# Designing an antibody Fv against a DUF427 protein

The target is a small DUF427 domain-containing protein from Pseudomonadota, and the sequence used may be a single domain of it. Its binding site combines strands, loops and helices, with aromatic, charged and glycine residues among them.

Target sequence: MTHTAIWHGKVIAASDRTLEVGGYVYFPRESVQMELLTASARTADDLKCPHGVRFYDLADGGAVSKRAAWSYEAPQPAMKPVDHWIGFWEDVEIK

Starting Fv: VH: QVQLVESGPGRVKPSQTLSLTCTVSGDLWVFSGWLWNWIRQPAGKELEWIGRIRNRTSLNYNPSLKSRVTISVDRSKNEFSLTLNSVTAADTAVYFCGRWSVIKPKFYWGQGTLVTVSS VL: AIQMTQSPSTLSASVGDRVTITCRASQDAYFWNAWYQQKPGKAPKLLIYDASKTYSGVPTRFSGSGSGTEFTLTISSLQPDDFASYYCQQRGSNMTFGRGTKVEIK

Predicted structure:
Amino acid sequence: MTHTAIWHGKVIAASDRTLEVGGYVYFPRESVQMELLTASARTADDLKCPHGVRFYDLADGGAVSKRAAWSYEAPQPAMKPVDHWIGFWEDVEIK
Amino acid sequence: QVQLVESGPGRVKPSQTLSLTCTVSGDLWVFSGWLWNWIRQPAGKELEWIGRIRNRTSLNYNPSLKSRVTISVDRSKNEFSLTLNSVTAADTAVYFCGRWSVIKPKFYWGQGTLVTVSS
Amino acid sequence: AIQMTQSPSTLSASVGDRVTITCRASQDAYFWNAWYQQKPGKAPKLLIYDASKTYSGVPTRFSGSGSGTEFTLTISSLQPDDFASYYCQQRGSNMTFGRGTKVEIK
């Protein structure tokens, strides 16, 4: 699948190897501008995820979108196809 | 726990507009990982996905309904809405709202509300 | 979008029978399949997610299997409460449901 992630007019990820599950598009980690992502503090709800979810804040200069990205970093078999891949939502546009 | 409740008129006249609201309660509405959906089921028929909204930034509609459907969200009221224009008897169905969870990847359903399209 | 072909559409069975319902996906769906039970006038109730994982509170007689393009729901010993309609669901880009299987008393 081919997709582009756009945040505040900036392309932050682009790949022809995306996967879509549950209505979310996942990008291979190498296709993502990871320098814009900072791991969010884990919440009690995050710790309940069977797939080891990690949320990330997006930041570039003065713009910040908290918890606008996530990754499954200890996935069970169902989410292994997107192991350490990046999903986006909030103010991130997926085309 | 997050709860979803559909509300709206039980009866709509043909050619009019069907409007439904899904009220979301619980502390998870503000979580950024939720997808919000509308689904319907005519009596004795299969479930049909109507569309979804990803917070406010992405909307997807079933192509067969796209010309008549609008989904919107009001974060201040913890509500999201369905509008379906120019209804006919074929739009008579039980309407459900529902959500996808990123933390526990599964779909959660509301209780459903019957909408009858009749004169 | 991935299409789900569910069979059979109707199944007559007796209490104690082993019941098997199948869904085929038009494309590789990995493990992204769920099974729901629905009784008239009620919302669908989740039974199985991620192809084979049983949802909390679901009796052990319900099991799911499969991956890729073929998925199966099995009820090992049908109980009176199990006479209902059953749906498979694909969890890909658009939400896609099978047409359902009505399990009726014989």
């Amino acid at each position: 699948m081919t997709h582009t992630a756009i945040w505040h007019g900036k392309v932050i990820a682009a790949s022809d190897r995306t996967l879509e599950v549950g209505g979310y598009v996942y990008f291979p980690r190498e296709s993502v501008q990871m320098e814009l992502l900072t791991a969010s503090a884990r919440t009690a709800d995050d710790l309940k995820c069977p797939h080891g979810v990690r949320f990330y804040d997006l930041a570039d200069g003065g713009a910040v979108s908290k918890r606008a990205a996530w990754s499954y970093e200890a996935p069970q078999p169902a989410m292994k196809p997107v192991d350490h891949w990046i999903g986006f939502w909030e103010d991130v546009e997926i085309k | 726990q997050v709860q979803l409740v559909e509300s709206g008129p039980g009866r709509v006249k043909p050619s009019q507009t069907l409007s439904l609201t899904c009220t979301v309660s619980g502390d998870l509405w503000v979580f950024s990982g939720w997808l919000w959906n509308w689904i319907r089921q005519p009596a004795g028929k299969e479930l049909e996905w109507i569309g979804r909204i990803r917070n406010r930034t992405s909307l997807n509609y079933n192509p067969s309904l796209k010309s008549r459907v609008t989904i919107s969200v009001d974060r201040s009221k913890n509500e999201f809405s369905l509008t379906l224009n120019s209804v006919t008897a074929a739009d008579t169905a039980v309407y459900f709202c529902g959500r996808w969870s990123v933390i526990k990847p599964k779909f959660y359903w509301g209780q459903g509300t019957l909408v009858t399209v009749s004169s | 979008a991935i299409q789900m072909t569910q069979s059979p559409s109707t199944l007559s069975a007796s209490v104690g029978d082993r019941v098997t319902i199948t869904c085929r996906a038009s494309q590789d769906a990995y493990f992204w399949n769920a099974w729901y039970q629905q009784k008239p006038g009620k919302a669908p109730k989740l039974l199985i997610y991620d192809a084979s994982k049983t949802y909390s509170g679901v009796p052990t007689r319900f099991s799911g299997s499969g991956s890729g393009t073929e998925f199966t729901l099995t009820i090992s010993s049908l109980q009176p409460d199990d006479f209902a309609s059953y749906y498979c669901q694909q969890r890909g880009s658009n939400m896609t449901f099978g047409r359902g299987t009505k399990v009726e008393i014989k």

Everything said here about structures and binding comes from computational prediction, not measurement. Numbering is sequential along each chain and follows no antibody scheme. Each round changes the template, meaning the best design so far, and is compared with it.

At the start, heavy-chain CDR-H1 hydrogen-bonds through backbone to target Tyr24, and CDR-H3 reaches target Phe55, Trp70 and Tyr72. Light-chain CDR-L1 lies against target Ala78 and Pro81, while CDR-L3 pairs with the backbone of target Gly22 and Gly23.

## Round 1: heavy-chain G33Y/I103F, light-chain F31L

Taken together, these changes are predicted to favor binding. Heavy-chain Gly33 offers only a backbone hydrogen bond to target Tyr24, whereas Tyr33 rests against target Phe55 and Trp89. Heavy-chain Phe103 trades isoleucine's contacts with target Asp45, Cys49 and Phe55 for Val53, Trp70 and Tyr72. Light-chain Leu31 keeps target Ala78 and adds Pro77.

The new rings plausibly suit this aromatic patch, although heavy-chain Val102 loses its hold on target Trp70 and Tyr72. This round cannot divide the credit, and all three changes enter the template.

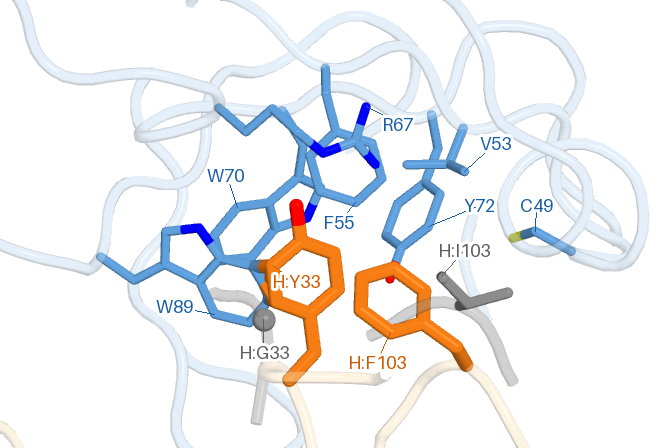
Heavy-chain I103F and G33Y near target Phe55, Trp70, Tyr72 and Trp89, with old side chains gray, new ones orange and target residues blue. Here and below, any dashes link polar atoms that lie close in one sampled model; the description keeps to bonds found in a majority of the models.

## Round 2: light-chain W32I

Where W32I is made, predicted affinity falls steeply. Light-chain Trp32 spans target Glu20, Val21 and Pro81 and hydrogen-bonds to the backbone of Ala78. Isoleucine has neither the broad ring nor its NH donor, a likely cause, but the variant cannot be placed reliably on the target. Trp32 stays.

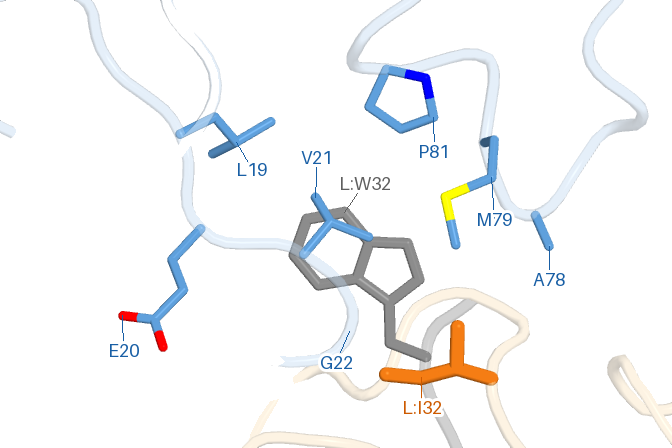
Light-chain W32I with target Glu20, Val21, Ala78 and Pro81.

## Round 3: heavy-chain S32E, light-chain S93I

If this pair were introduced, binding would be expected to suffer. Heavy-chain Ser32 grazes target Trp89 and Glu90, and glutamate brings negative charge to that area without a useful contact. Light-chain Ile93 meets target Glu20 as serine does, but its neighbor Gly92 loses a backbone hydrogen bond to target Gly23. Heavy-chain Tyr33 also leaves target Trp89. Either change could be responsible, and neither is kept.

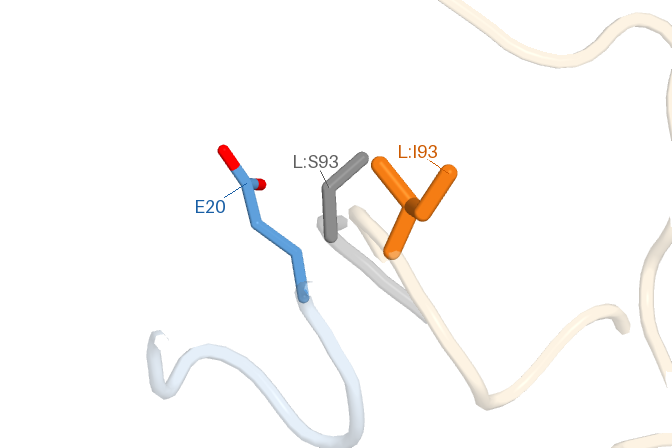
Light-chain S93I beside target Glu20.

## Round 4: light-chain Y30V/S93T

The modeling suggests that Y30V/S93T greatly loosens binding. In the template, light-chain Tyr30 covers target Leu19 and Pro81, and light-chain Ser93 touches target Glu20. Valine may be too short to replace the ring, but the variant's position is too uncertain to read its contacts. The template stands.

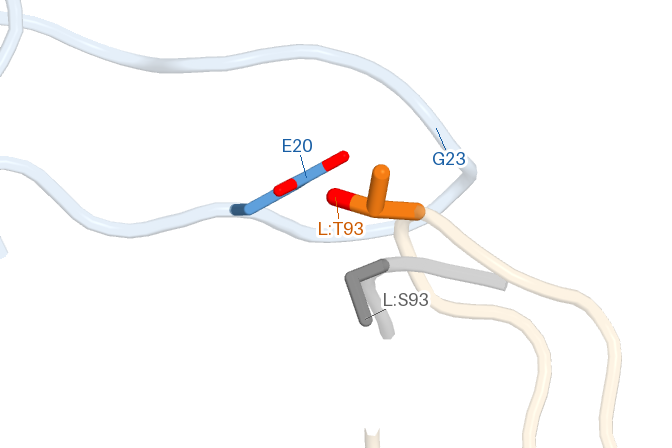
Light-chain S93T, laid onto the earlier design's pose, with target Glu20 and Gly23.

## Round 5: heavy-chain S32D, light-chain Y30R

Relative to the template, this pair makes the predicted interaction weaker. Heavy-chain Asp32 puts a negative charge close to target Glu90, where serine is neutral. Light-chain Arg30 still reaches target Leu19 and Pro81, though a flexible, charged side chain may suit them less than a ring. A salt bridge appears between heavy-chain Lys104 and target Asp45, apparently without compensating. Both changes are dropped.

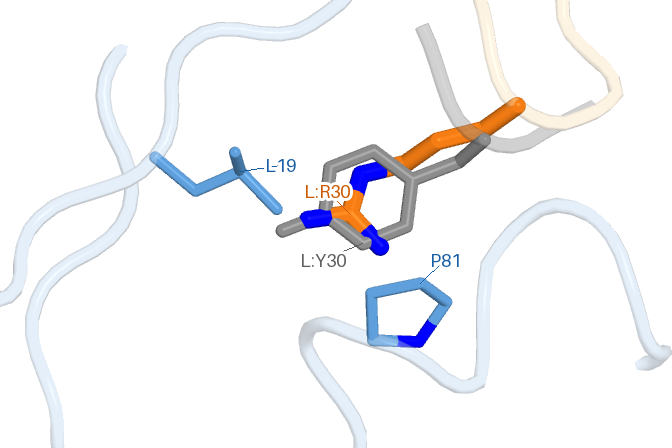
Light-chain Y30R against target Leu19 and Pro81.

## Round 6: light-chain W32L

Taken on its own, W32L appears to disfavor binding in the model. Light-chain Leu32 retains target Val21 but gives up Glu20, Pro81 and the hydrogen bond to Ala78. Light-chain Tyr30 also shifts from target Leu19 to Val21. The penalty is milder than with isoleucine, yet both results suggest that hydrophobicity alone cannot replace the indole. Tryptophan remains.

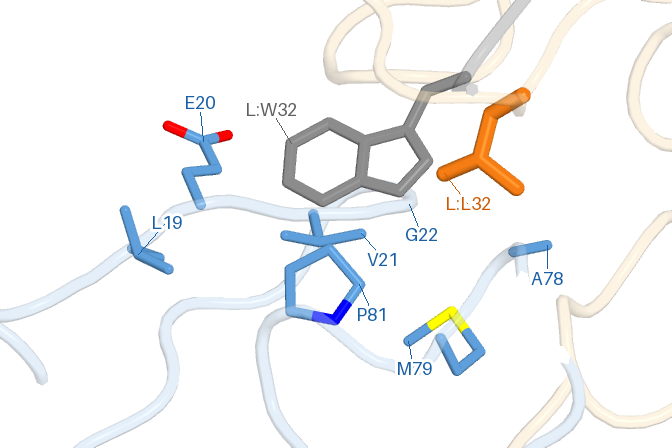
Light-chain W32L with target Glu20, Val21, Ala78 and Pro81.

## Round 7: heavy-chain K104I

With K104I, computed affinity climbs. Heavy-chain Lys104 only brushes target Lys48, which shares its charge. Ile104 settles against that lysine, and heavy-chain Pro105 gains contact with target Pro50. A lysine's stem is hydrocarbon, so isoleucine probably supplies nonpolar contact while removing an unfavorable charge. K104I joins the template.

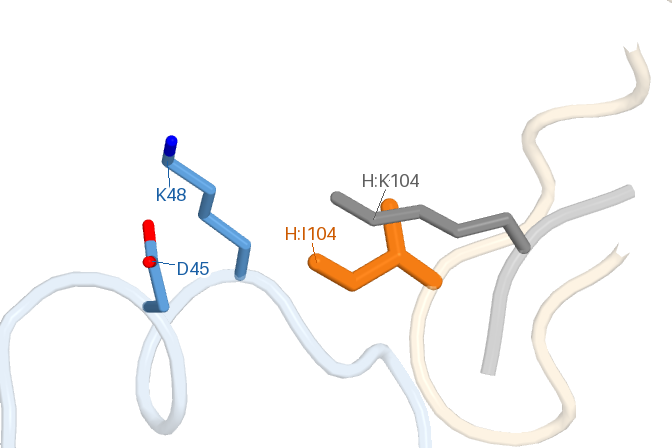
Heavy-chain K104I near target Asp45 and Lys48.

## Round 8: heavy-chain L35E/R56T

If L35E/R56T were made, predicted binding would be essentially untouched. Heavy-chain Leu35 lies against target Tyr24, while Glu35 only skims Gly22 and Tyr24. Heavy-chain Thr56 loses arginine's marginal contact with target Glu90 and Asp91. New hydrogen bonds, from heavy-chain Arg54 to target Tyr24 and from light-chain Tyr30 to the backbone of target Pro77, may offset these losses. The template is unchanged.

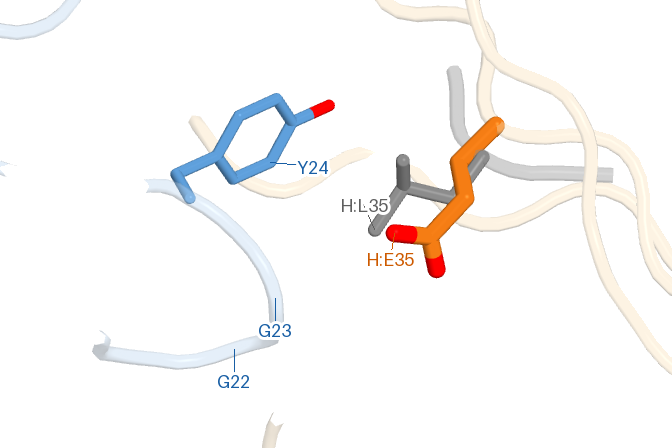
Heavy-chain L35E beside target Gly22, Gly23 and Tyr24.

## Round 9: heavy-chain W29L, light-chain Y30I

The modeled complex suggests that this pair loosens binding sharply. Light-chain Ile30 keeps target Pro81 but loses Leu19, consistent with a shorter reach than tyrosine's. Heavy-chain position 29 has no stable target contact with either side chain, though Trp29 could support its loop. Heavy-chain Thr57 also loses a hydrogen bond to the backbone of target Glu90. These modest losses do not fully explain the drop, and neither change is kept.

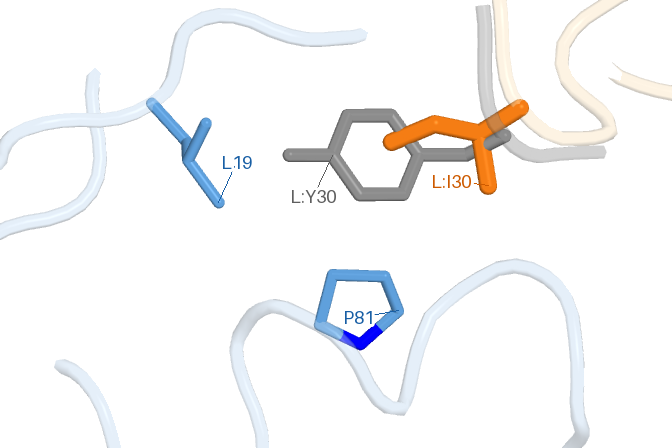
Light-chain Y30I near target Leu19 and Pro81.

## Round 10: heavy-chain L35E

Relative to the template, L35E leaves the predicted interaction neither stronger nor weaker. Heavy-chain Glu35 gives up leucine's contact with target Tyr24 and finds no lasting partner. The hydrogen bonds gained in round 8 reappear, and heavy-chain Arg54 adds another to the backbone of target Gly22. Leucine's contact therefore looks replaceable here, but with no gain, Leu35 stays.

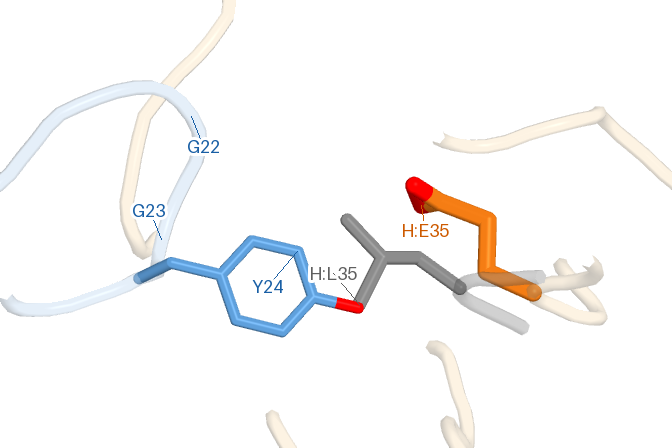
Heavy-chain L35E with target Gly22, Gly23 and Tyr24.

## Round 11: light-chain L31F

Taken alone, this return to the starting residue is predicted to disfavor binding. Light-chain Phe31 touches target Pro77 and Ala78 just as Leu31 does, so local contacts do not explain the result. Elsewhere, light-chain Lys53 loses a hydrogen bond to target Gln76, and heavy-chain Arg54 trades target Tyr24 for a salt bridge with Glu90. The larger ring may shift the fit against this helix. Leu31 is retained, now with support independent of the other round 1 changes.

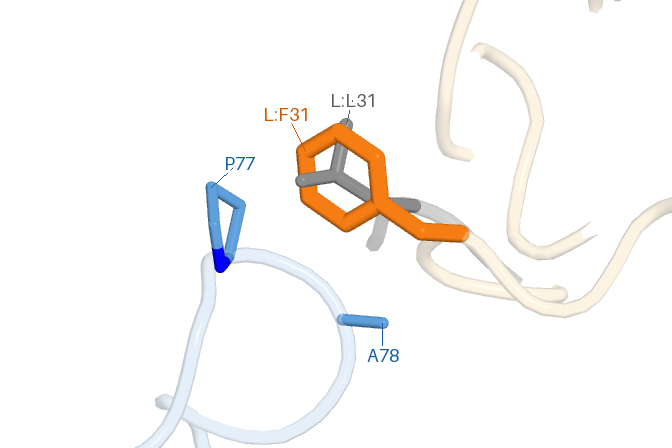
Light-chain L31F against target Pro77 and Ala78.

## Round 12: heavy-chain I104F, light-chain Y30Q

Where these changes are made, modeled affinity slips. Heavy-chain Phe104 meets target Lys48 as isoleucine does, but heavy-chain Pro105 loses target Pro50. Light-chain Gln30 holds target Pro81 and, like isoleucine before it, misses Leu19. Either a bulkier residue at 104 or the missing ring at 30 could be the cause. Neither change is adopted.

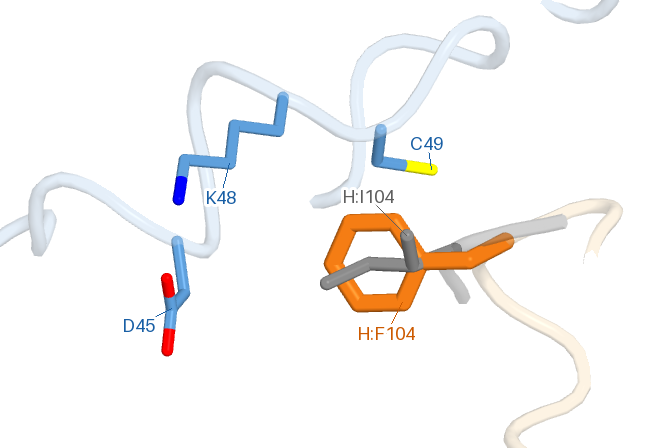
Heavy-chain I104F near target Asp45, Lys48 and Cys49.

## Round 13: heavy-chain N60R, light-chain R91Y

If this pair were introduced, binding would be expected to improve. Light-chain Tyr91 preserves arginine's backbone-to-backbone hydrogen bond with target Gly22 and adds contact with Val21, which heavy-chain Val102 now also reaches. Heavy-chain Arg60 just grazes target Gly23, where asparagine has no steady contact. Heavy-chain Arg54 exchanges target Tyr24 for a salt bridge with Glu90.

Better nonpolar cover of target Val21 is a plausible explanation, though neither change is tested alone. Both enter the template.

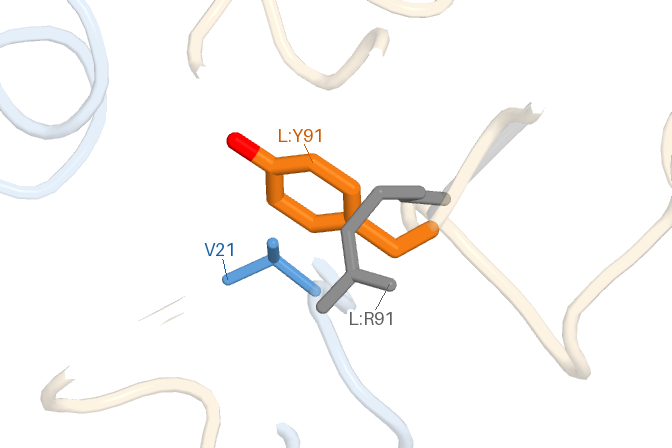
Light-chain R91Y beside target Val21.

## Round 14: heavy-chain S32R/L35E

The modeled complex suggests that S32R/L35E weakens binding substantially. Heavy-chain Ser32 only skims target Trp89, while Arg32 forms a salt bridge with target Glu90 but comes close to the like-charged target Arg67. Heavy-chain Arg54 loses both its own bridge to Glu90 and its contact with target Trp89. Heavy-chain Glu35 keeps only a faint touch on target Gly22.

L35E is predicted to be neutral on the previous template, so suspicion falls on Arg32, though the template has since changed. Both are discarded.

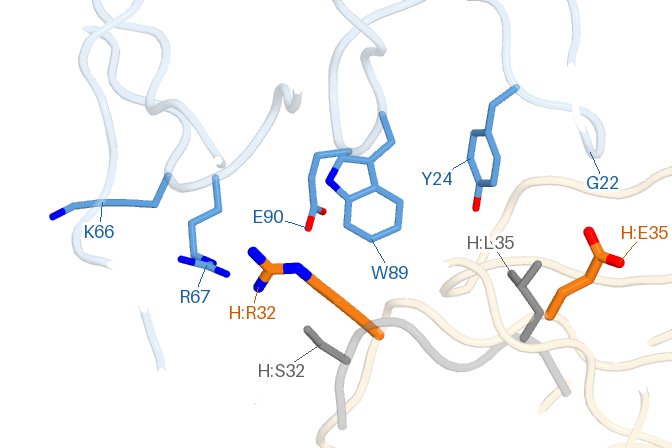
Heavy-chain S32R/L35E with target Gly22, Tyr24, Arg67, Trp89 and Glu90.

## Round 15: heavy-chain S32R/L35E, light-chain G92R

Relative to the template, this set makes the computed interaction much weaker. Heavy-chain Arg32 touches target Trp89 and hydrogen-bonds to the backbone of Lys66, but again crowds Arg67. Heavy-chain Arg54 again loses target Trp89 and Glu90, and heavy-chain Glu35 remains marginal. Light-chain Arg92 turns glycine's light contact into a backbone hydrogen bond with target Gly22, which does not rescue the heavy-chain pair. Nothing is carried forward.

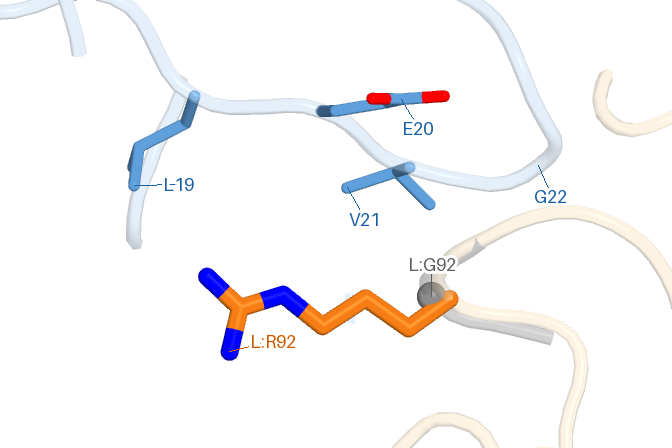
Light-chain G92R beside target Leu19, Glu20, Val21 and Gly22.

## Round 16: heavy-chain S32R/T57G, light-chain N33L

Taken together, these changes appear to disfavor binding in the prediction. Heavy-chain Arg32 contacts target Trp89 and bridges to Glu90, still close to Arg67. Heavy-chain position 57 and light-chain position 33 have no stable target contact before or after. However, heavy-chain Val102 and light-chain Tyr91 both lose target Val21. Charge repulsion and altered loop shapes are both possible causes. The template is kept.

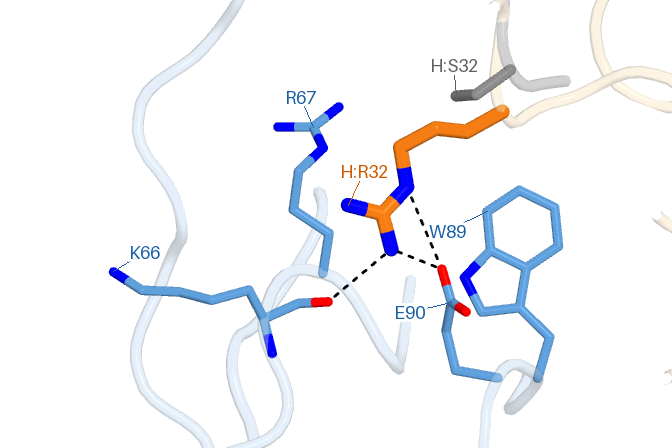
Heavy-chain S32R among target Lys66, Arg67, Trp89 and Glu90.

## Round 17: heavy-chain F31N/T57G/W100N

Where F31N/T57G/W100N is made, predicted affinity declines. Heavy-chain Phe31 rests against target Asp45 and heavy-chain Trp100 against target Gly22, and the smaller asparagines lose most or all of that contact. Position 57 stays out of steady contact. Heavy-chain Phe103 also loses target Trp70 and Trp89, and heavy-chain Val102 loses target Val21. The two rings may therefore help seat CDR-H3, though their effects are not separated. None of these changes is kept.

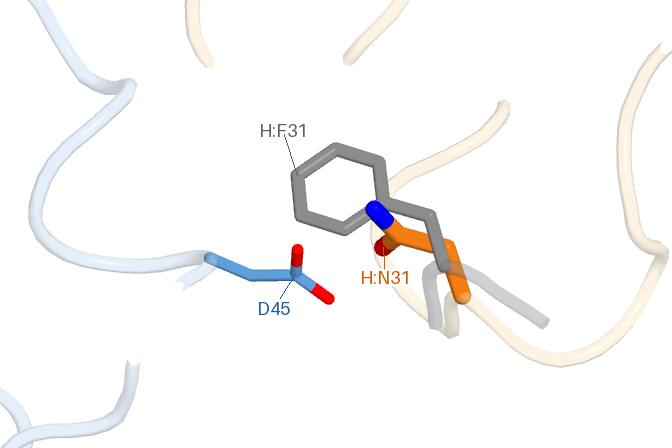
Heavy-chain F31N beside target Asp45.

## The resulting design

The best design is the template from round 13, carrying heavy-chain G33Y/N60R/I103F/K104I and light-chain F31L/R91Y. It is predicted to bind far better than the starting Fv, and its interface is modeled with confidence.

Final Fv: VH: QVQLVESGPGRVKPSQTLSLTCTVSGDLWVFSYWLWNWIRQPAGKELEWIGRIRNRTSLRYNPSLKSRVTISVDRSKNEFSLTLNSVTAADTAVYFCGRWSVFIPKFYWGQGTLVTVSS VL: AIQMTQSPSTLSASVGDRVTITCRASQDAYLWNAWYQQKPGKAPKLLIYDASKTYSGVPTRFSGSGSGTEFTLTISSLQPDDFASYYCQQYGSNMTFGRGTKVEIK

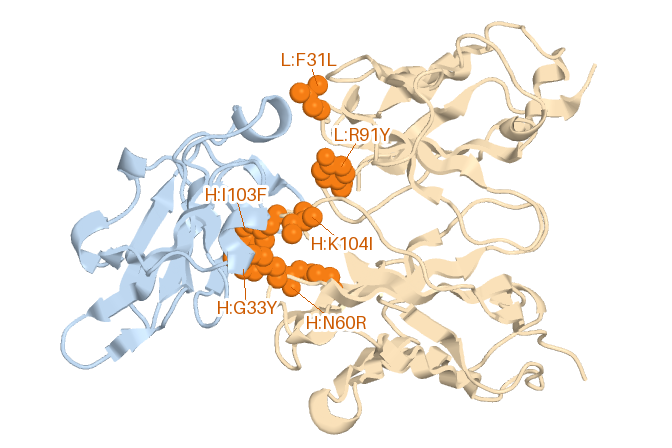
The whole final complex, with the target pale blue, the binder pale orange and side chains that differ from the start as orange spheres.

## What this target wants from a binder

The predictions favor aromatic side chains against the target's largely aromatic patch. Heavy-chain Phe103 contacts target Cys49, Val53, Phe55, Trp70, Tyr72 and Trp89. Heavy-chain Tyr33 shares target Phe55 and Trp89 and hydrogen-bonds to Asp46 and Arg67. Nearby, heavy-chain Phe31 covers target Asp45, and heavy-chain Arg54 pairs with target Glu90.

Around target Val21 and Gly22, the favored arrangement is nonpolar cover from heavy-chain Trp100 and Val102 and light-chain Tyr91, with a backbone hydrogen bond from Tyr91 to Gly22. The preferences tested in isolation are light-chain Trp32, which bridges target Val21 and Ala78; light-chain Leu31 over phenylalanine against target Pro77 and Ala78; and heavy-chain Ile104 over lysine beside target Lys48. Heavy-chain position 35 tolerates glutamate on the template where it is tested alone.

The predictions argue against aliphatic replacements for light-chain Trp32. They also discourage replacing light-chain Tyr30, which spans target Leu19 and Pro81, or putting either charge at heavy-chain position 32, which lies near both target Arg67 and Glu90. Every such variant is predicted to bind more weakly, although those at light-chain Tyr30 and heavy-chain Ser32 always include other changes.